Scientist: The surface to cover on this Carnobacteriaceae thiol peroxidase is a patchwork of loops and helices, with hydrophobic side chains set among charged ones.

The target is: MYVTRLLKKYLLLGEQPILHEMAPNFNGVTSKGDAISLEQLKGKVTIISVIPNINTPVCDMQTRAFNKQVSELNDVTLVTVAKNTPEEFNNWCASKGVDMIMLPDIEKNFGMAYGIVMDELDVLARSVFVIDKEGRLAYIEIVPKMTQEPDYEKALEVAKELVG

The starting minibinder is: QQQQQGGGRRRRINDALDYAEDLAEILAMYIWQRINAFFKRLLKRLSGRQRRRARRAQFRAHEAVQRPFIRFRNFLERIRAAQ

Predicted starting complex, target first:
């Protein structure tokens, strides 16, 4: 699978997950030092918002858009994933006055498990995943153009249906 | 034949618009990184109310850098829709 930036196609490393199957396992530490894993997310619907770099305009818009709209939902967990450092995430949250679950994927454990590491650029492709209460993938969007926003409405609609 | 030529032209125009949009985001990121480096240094020297004021200024500066990019991207979308 490829994603495009400056008219160049970048191969996504790893194997992309399959809709309706168990989401690939991951374990990590949030930017605040809390353990996070797929197993801990079970029992609630989760939106995983993946961005290349929190400090770019489109990444900033995606992160803030999901934070706003998920805050209007009951029982949905929002996790934001990028290769940014914990310090970068914490500084961004402080500057925006928000408290969000941020997963620094510097070692690419999440990125390789979900097949979204961009070759050469070494960042995660812009993506959105919705995981149901049992840990199965209900929505997969890997954005083909790096500056294009994901379809927030579709992702949120799937999450709403899963909550009931 | 005219449809084939029109399809190729539309693709070339869309490629140019995509390239311009990507460059605009890279420029916005570069500008923000330099401005934000200043805010990071400033915030290390401040505490209490002054630090809170500087963080609000940091937020507004970030918004100001992003606004021209958002307006430009919206303009490019209107061009894409008109084809």
């Amino acid at each position: 699978m490829y994603v495009t930036r400056l008219l160049k196609k970048y191969l996504l490393l790893g194997e992309q997950p399959i809709l309706h199957e168990m989401a690939p396992n991951f374990n990590g530490v949030t930017s605040k030092g809390d353990a996070i894993s797929l197993e801990q997310l079970k029992g609630k619907v989760t939106i995983i918002s993946v961005i290349p770099n929190i400090n770019t305009p489109v990444c900033d818009m995606q992160t803030r858009a999901f934070n706003k709209q998920v805050s209007e939902l009951n029982d949905v967990t929002l996790v934001t994933v990028a290769k940014n450092t914990p310090e970068e995430f914490n500084n961004w949250c402080a500057s925006k006055g928000v408290d969000m679950i941020m997963l620094p994927d510097i070692e690419k454990n999440f990125g390789m498990a979900y097949g979204i590491v961009m070759d050469e650029l070494d960042v995660l492709a812009r993506s959105v995943f919705v995981i149901d209460k049992e840990g199965r993938l209900a929505y997969i969007e890997i954005v083909p153009k790096m500056t294009q926003e994901p379809d927030y409405e579709k992702a949120l609609e799937v999450a709403k249906e899963l909550v009931g | 034949q005219q449809q084939q030529q029109g399809g190729g032209r539309r693709r070339r125009i869309n490629d140019a618009l995509d390239y311009a949009e990507d460059l605009a985001e890279i420029l916005a990121m570069y500008i923000w990184q330099r401005i934000n480096a200043f805010f990071k240094r400033l915030l290390k020297r401040l505490s209490g109310r002054q630090r809170r004021r500087a963080r609000r200024a940091q937020f507004r500066a970030h918004e100001a850098v992003q606004r021209p990019f958002i307006r430009f991207r919206n303009f490019l979308e209107r061009i894409r829709a008109a084809q």

Colleague: Binder helix 1 runs across target Leu6, Thr147 and Pro57, while helix 2 covers target Asp60, Met61 and Lys96. All the structures and binding effects we discuss are computed, not measured. Each mutant is compared with the template, the best design so far.

Scientist: What does R55K+F59R+Q66N do?

Colleague: Predicted binding is essentially unchanged, so the template stays. On helix 2, Lys55 and Arg59 make much the same contacts as their predecessors. The shorter Asn66 still meets target Pro57 but loses the hydrogen bond to target Asp60.

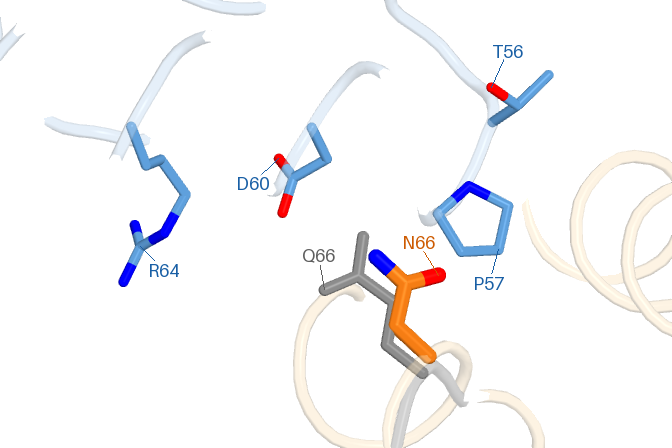
Q66N, with the old side chain gray, the new one orange, and target Thr56, Pro57, Asp60 and Arg64 blue. Each close-up shows one of several predicted models, with close polar atoms joined by dashes; a bond that most other predictions lack is treated as absent in the text.

Scientist: And D15E+D18N+E21P?

Colleague: Predicted affinity falls sharply, and the binder cannot be placed reliably. Asn18 lacks the charge that paired Asp18 with target Lys145, and proline probably disrupts helix 1, but their effects cannot be separated.

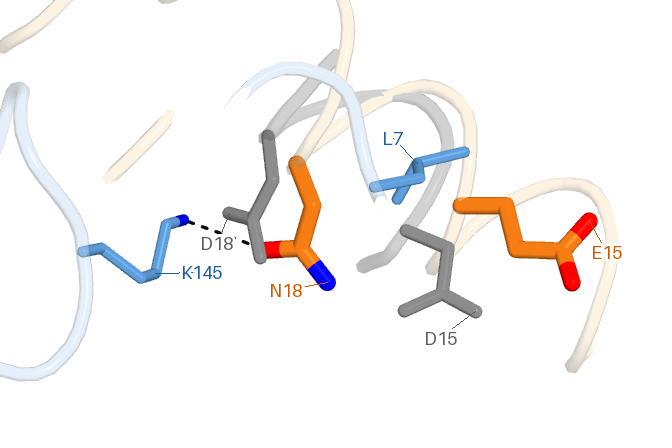
D18N and D15E beside target Leu7 and Lys145.

Scientist: How about D22E+R73G?

Colleague: It underperforms badly in silico, leaving the bound arrangement uncertain. Binder Asp22 hydrogen-bonds to the target's Leu6 backbone and Thr147, while binder Arg73 forms a salt bridge with target Glu149. Glutamate may be too long for the first site, and glycine offers nothing to the second.

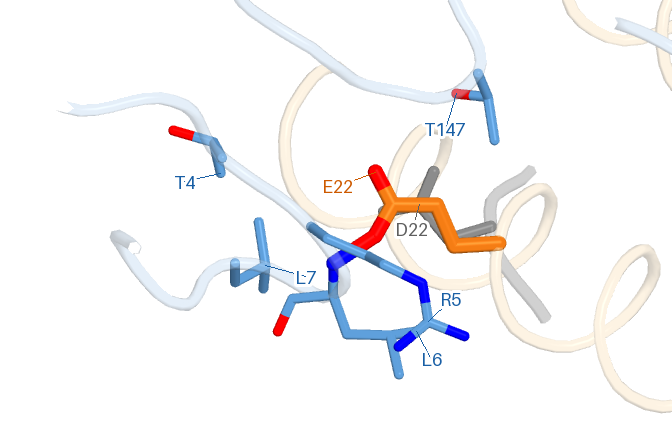
D22E near target Arg5, Leu6 and Thr147.

Scientist: What about E25I+R73G?

Colleague: Predicted binding is greatly reduced, with no dependable placement. Binder Glu25 accepts a hydrogen bond from the target's Val58 backbone, which isoleucine's side chain cannot do. However, R73G could account for both this result and the previous one.

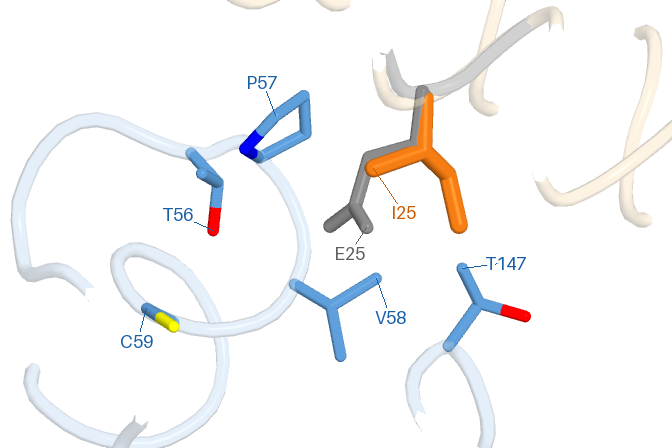
E25I, laid onto the template's pose, near target Thr56, Val58 and Thr147.

Scientist: What happens with W32I?

Colleague: Predicted affinity rises, and this becomes the template. On helix 1, Trp32 only grazes target Asn55, whereas Ile32 rests against it. Binder Asn36 gains a hydrogen bond to that same residue, and binder Lys40 a salt bridge with target Glu87. The smaller side chain may let the helix settle closer.

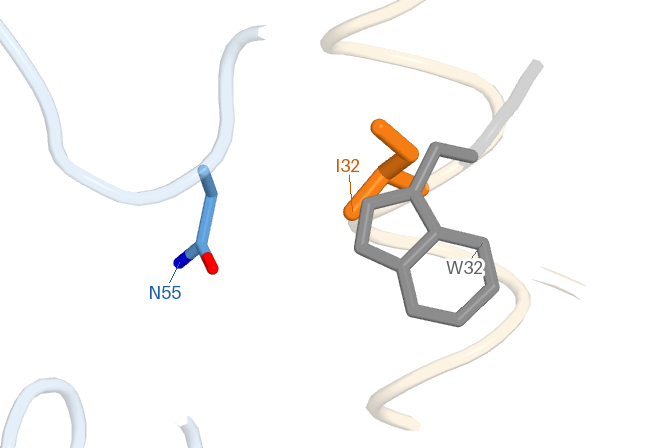
W32I beside target Asn55.

Scientist: And D22N+H62W+Q66N?

Colleague: Predicted affinity falls steeply, and no convincing complex emerges. All three original side chains make hydrogen bonds, including binder His62 to target Lys96. Q66N appears earlier in a tolerated combination, so I suspect the lost charge at 22 or the bulk at 62.

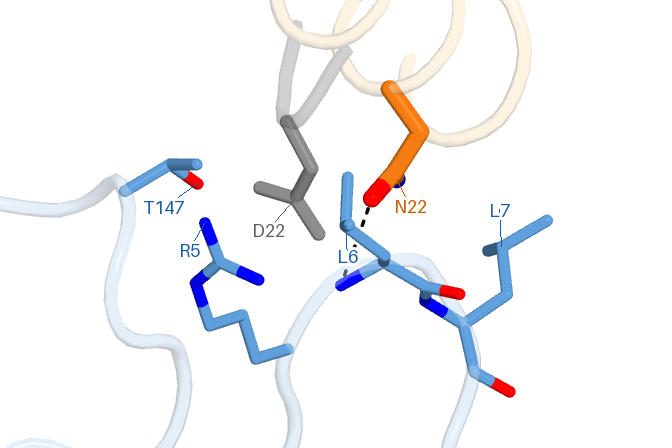
D22N near target Arg5, Leu6, Leu7 and Thr147.

Scientist: How does R55Y+F69Y fare?

Colleague: It outperforms the template in silico and replaces it. Binder Arg55 lies against target Ala94, while Tyr55 also covers target Ser95, perhaps because a flat ring fits over small side chains. Binder Tyr69 keeps phenylalanine's contacts with target Pro57 and Val58. Either mutation could be responsible.

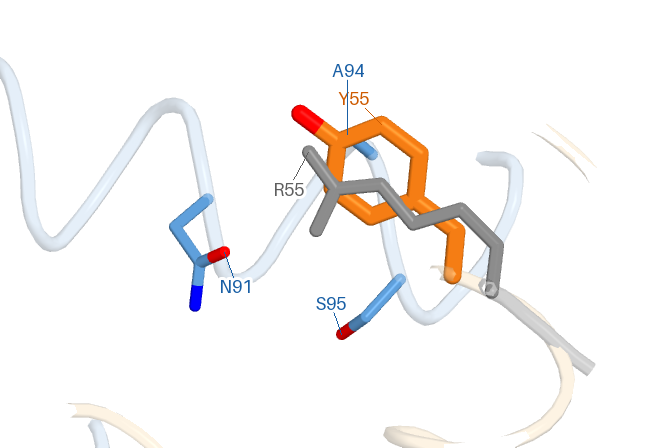
R55Y beside target Asn91, Ala94 and Ser95.

Scientist: What does H62L do?

Colleague: Predicted binding is reduced. Leucine cannot reproduce histidine's hydrogen bond to target Lys96 and only brushes the surface, suggesting that this polar contact on helix 2 matters.

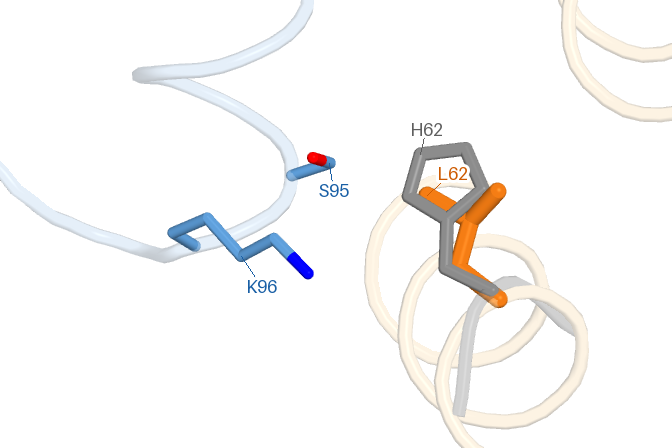
H62L beside target Ser95 and Lys96.

Scientist: And L23P?

Colleague: Predicted affinity falls a long way, with no reliable binding mode. Binder Leu23 hardly reaches target Leu6, so lost contact explains little. More likely, proline, lacking a backbone amide hydrogen, distorts helix 1 right beside Asp22.

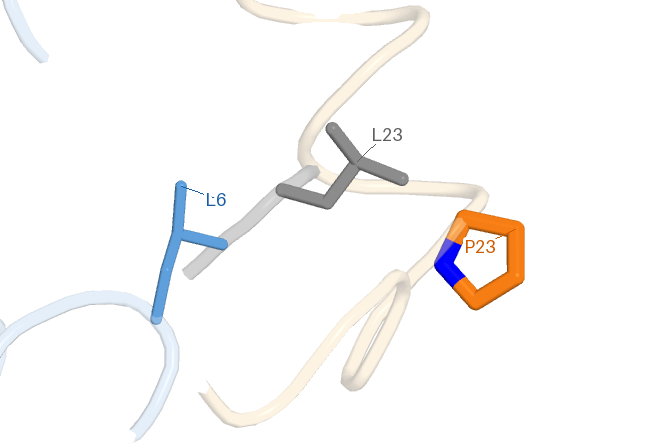
L23P, laid onto the template's pose, near target Leu6.

Scientist: What about E21I+E25D+F59G?

Colleague: Predicted binding is improved, and all three carry forward. Binder Asp25 keeps the hydrogen bond to the target's Val58 backbone with less packing than glutamate. Position 21 remains marginal, and Gly59 gives up phenylalanine's packing against target Lys96. Elsewhere, binder Asp18 meets target Lys145, binder Tyr55 reaches target Asn91, and binder Arg73 hydrogen-bonds to the target's Thr147 backbone. Shorter side chains may allow a snugger fit.

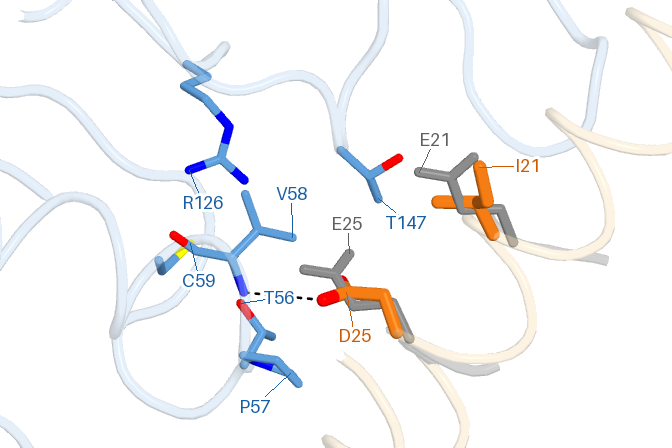
E25D and E21I near target Thr56, Pro57, Val58 and Thr147.

Scientist: How does I26D+N36Q+Y55F fare?

Colleague: This mutant underperforms in silico. Binder Asp26 trades isoleucine's packing against target Arg5 and Leu6 for a salt bridge with that arginine, possibly a poor exchange for hydrophobic cover. Binder Gln36 and Phe55 retain their partners, but His62 loses its hydrogen bond, so the cause is uncertain.

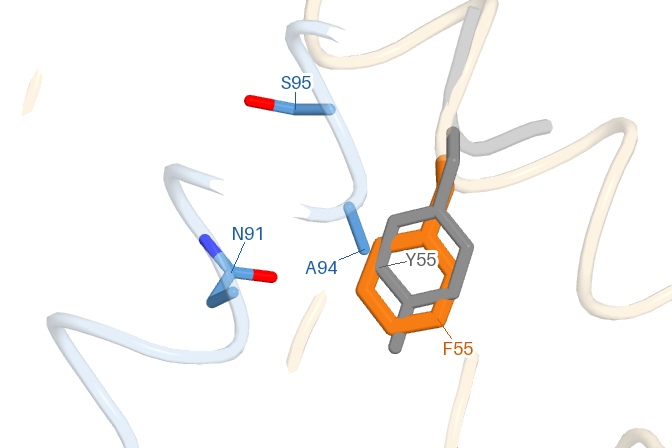
Y55F beside target Asn91, Ala94 and Ser95.

Scientist: And A28F+G59A+R73K?

Colleague: Predicted affinity falls. Although still positive, binder Lys73 loses both the salt bridge to target Glu149 and the bond to the target's Thr147 backbone, perhaps lacking arginine's reach. Binder Phe28 still meets target Pro57 and Ala59 stays peripheral, but helix 2 also loses contacts with target Asn91 and Arg64, so added bulk may contribute.

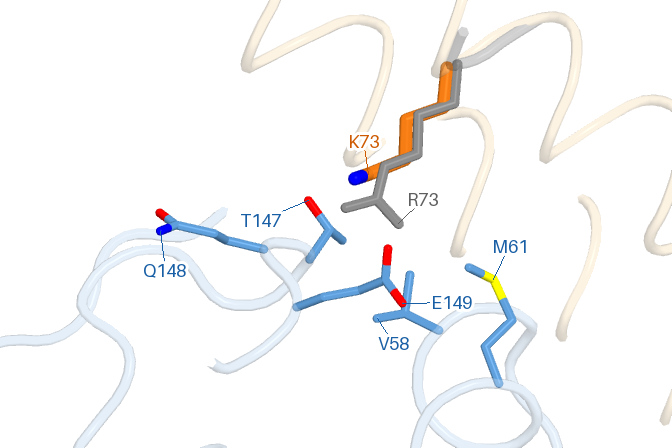
R73K near target Met61, Thr147 and Glu149.

Scientist: What happens with M29Q+Y30E+Q66V?

Colleague: Predicted binding holds about level, and the template stays. Binder Gln29 touches target Thr56 as methionine does, and position 30 makes no lasting contact. Binder Val66 preserves packing against target Pro57 and Asp60 without the hydrogen bond, which therefore looks dispensable.

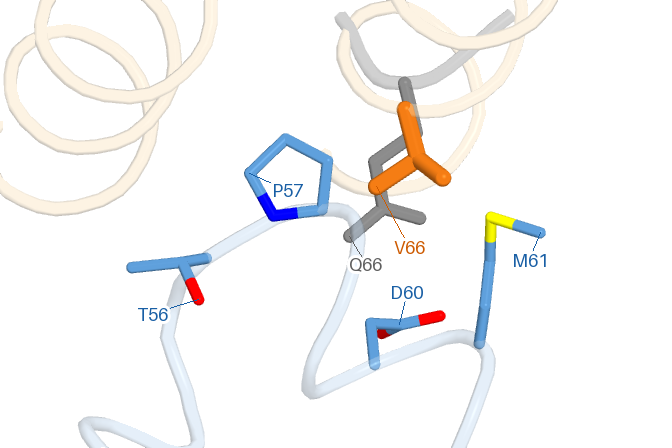
Q66V near target Thr56, Pro57, Asp60 and Met61.

Scientist: And Q1P+M29Q+Q66V?

Colleague: It roughly ties in silico and is not kept. Binder position 1 sits in a loop without steady target contact, while Gln29 and Val66 behave as before.

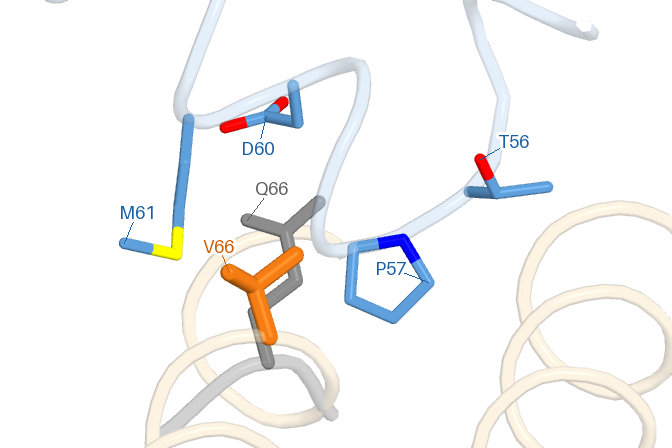
Q66V in this combination, beside target Pro57 and Asp60.

Scientist: What does K40A do?

Colleague: Predicted affinity hardly moves, so lysine stays. Alanine removes the salt bridge with target Glu87, suggesting that this pair adds little, as is common when water competes for the charges.

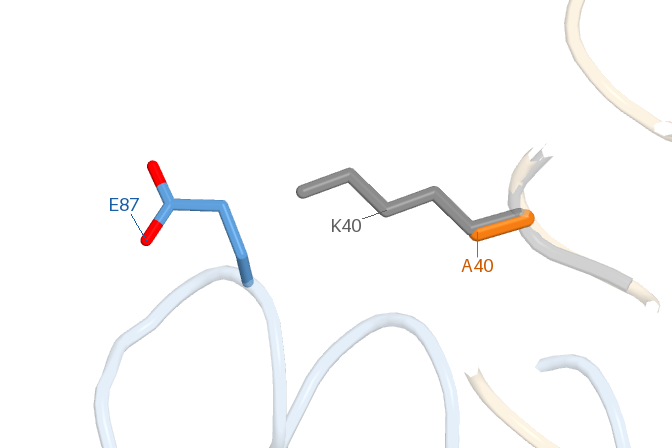
K40A beside target Glu87.

Scientist: How about A28G?

Colleague: Predicted binding is about the same, and alanine remains. Glycine loses most of the contact with target Pro57, but binder Ile32 now reaches target Thr56 and Pro57, which may compensate.

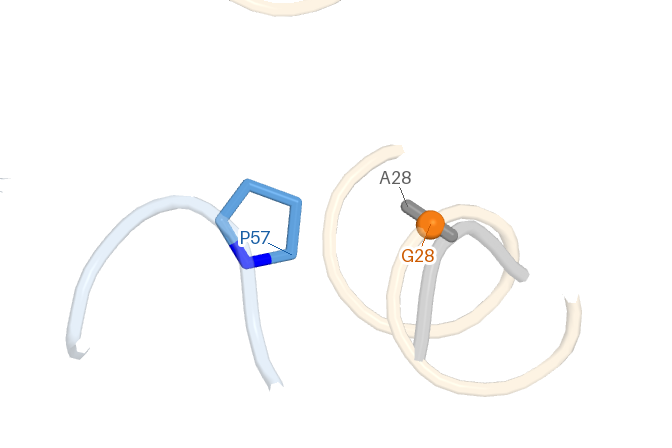
A28G beside target Pro57.

Scientist: And D22L+Q58M+Q66E?

Colleague: Predicted binding is severely reduced, and the binder sits differently. Its Leu22 and Met58 make no steady contacts, whereas the original residues both form hydrogen bonds. Binder Glu66 ends up by target Leu6, Leu7 and Thr147. Losing Asp22, or repulsion between Glu66 and target Asp60, could drive the shift.

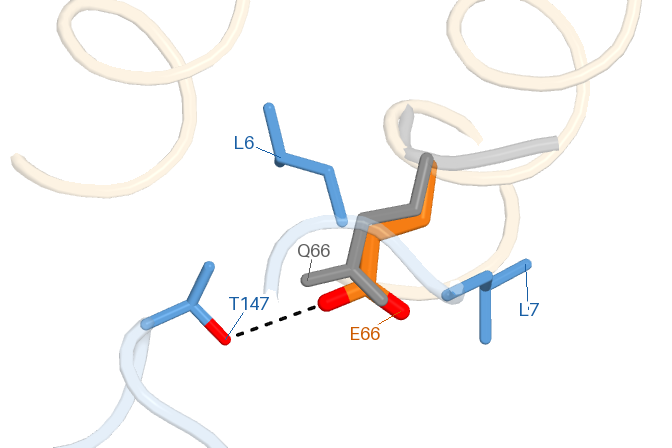
Q66E, with the old binder laid onto the new pose, near target Leu6, Leu7 and Thr147.

Scientist: What about E63D?

Colleague: Predicted affinity is practically unchanged, and glutamate stays. Either acid on helix 2 forms the salt bridge with target Arg64, so length seems unimportant here.

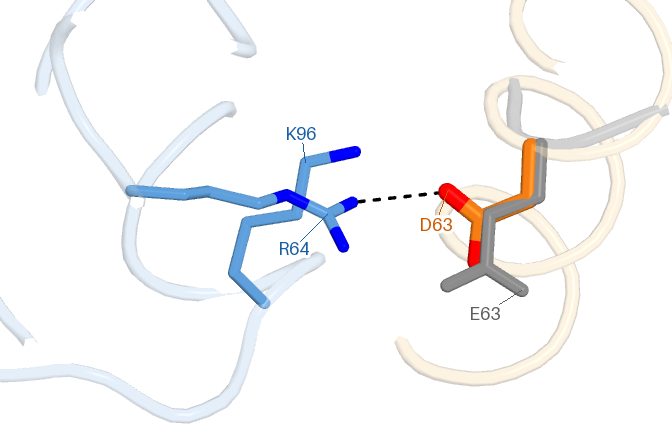
E63D beside target Arg64 and Lys96.

Scientist: Which design is best overall?

Colleague: The template carrying E21I+E25D+W32I+R55Y+F59G+F69Y. It far outperforms the start in silico, with a confidently predicted interface.

Its sequence is: QQQQQGGGRRRRINDALDYAIDLADILAMYIIQRINAFFKRLLKRLSGRQRRRAYRAQGRAHEAVQRPYIRFRNFLERIRAAQ

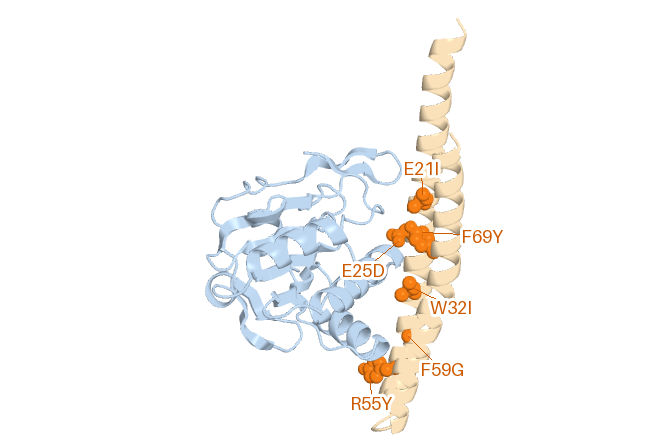
The final complex, with the target pale blue, the binder pale orange, and side chains differing from the start as orange spheres.

Scientist: So what does this target want from a binder?

Colleague: The predictions favor two intact helices that hydrogen-bond to the target's exposed backbone. On helix 1, that means short acids: Asp22 for target Leu6 and Asp25 for target Val58. Hydrophobic Tyr19 and Ile26 cover the target's Leu6 region, and isoleucine is preferred over tryptophan at 32.

On helix 2, they favor His62 for target Lys96, Arg73 for target Thr147 and Glu149, and tyrosines at 55 and 69 for packing. Only the preferences at 32 and 62 rest on single mutations; the others are inferred from combinations and contacts.

Binder positions 29, 40, 63 and 66 tolerate some change. The predictions argue against proline within helix 1 and, more tentatively, against replacing Asp22 or Arg73, or putting an acid at 26 or 66.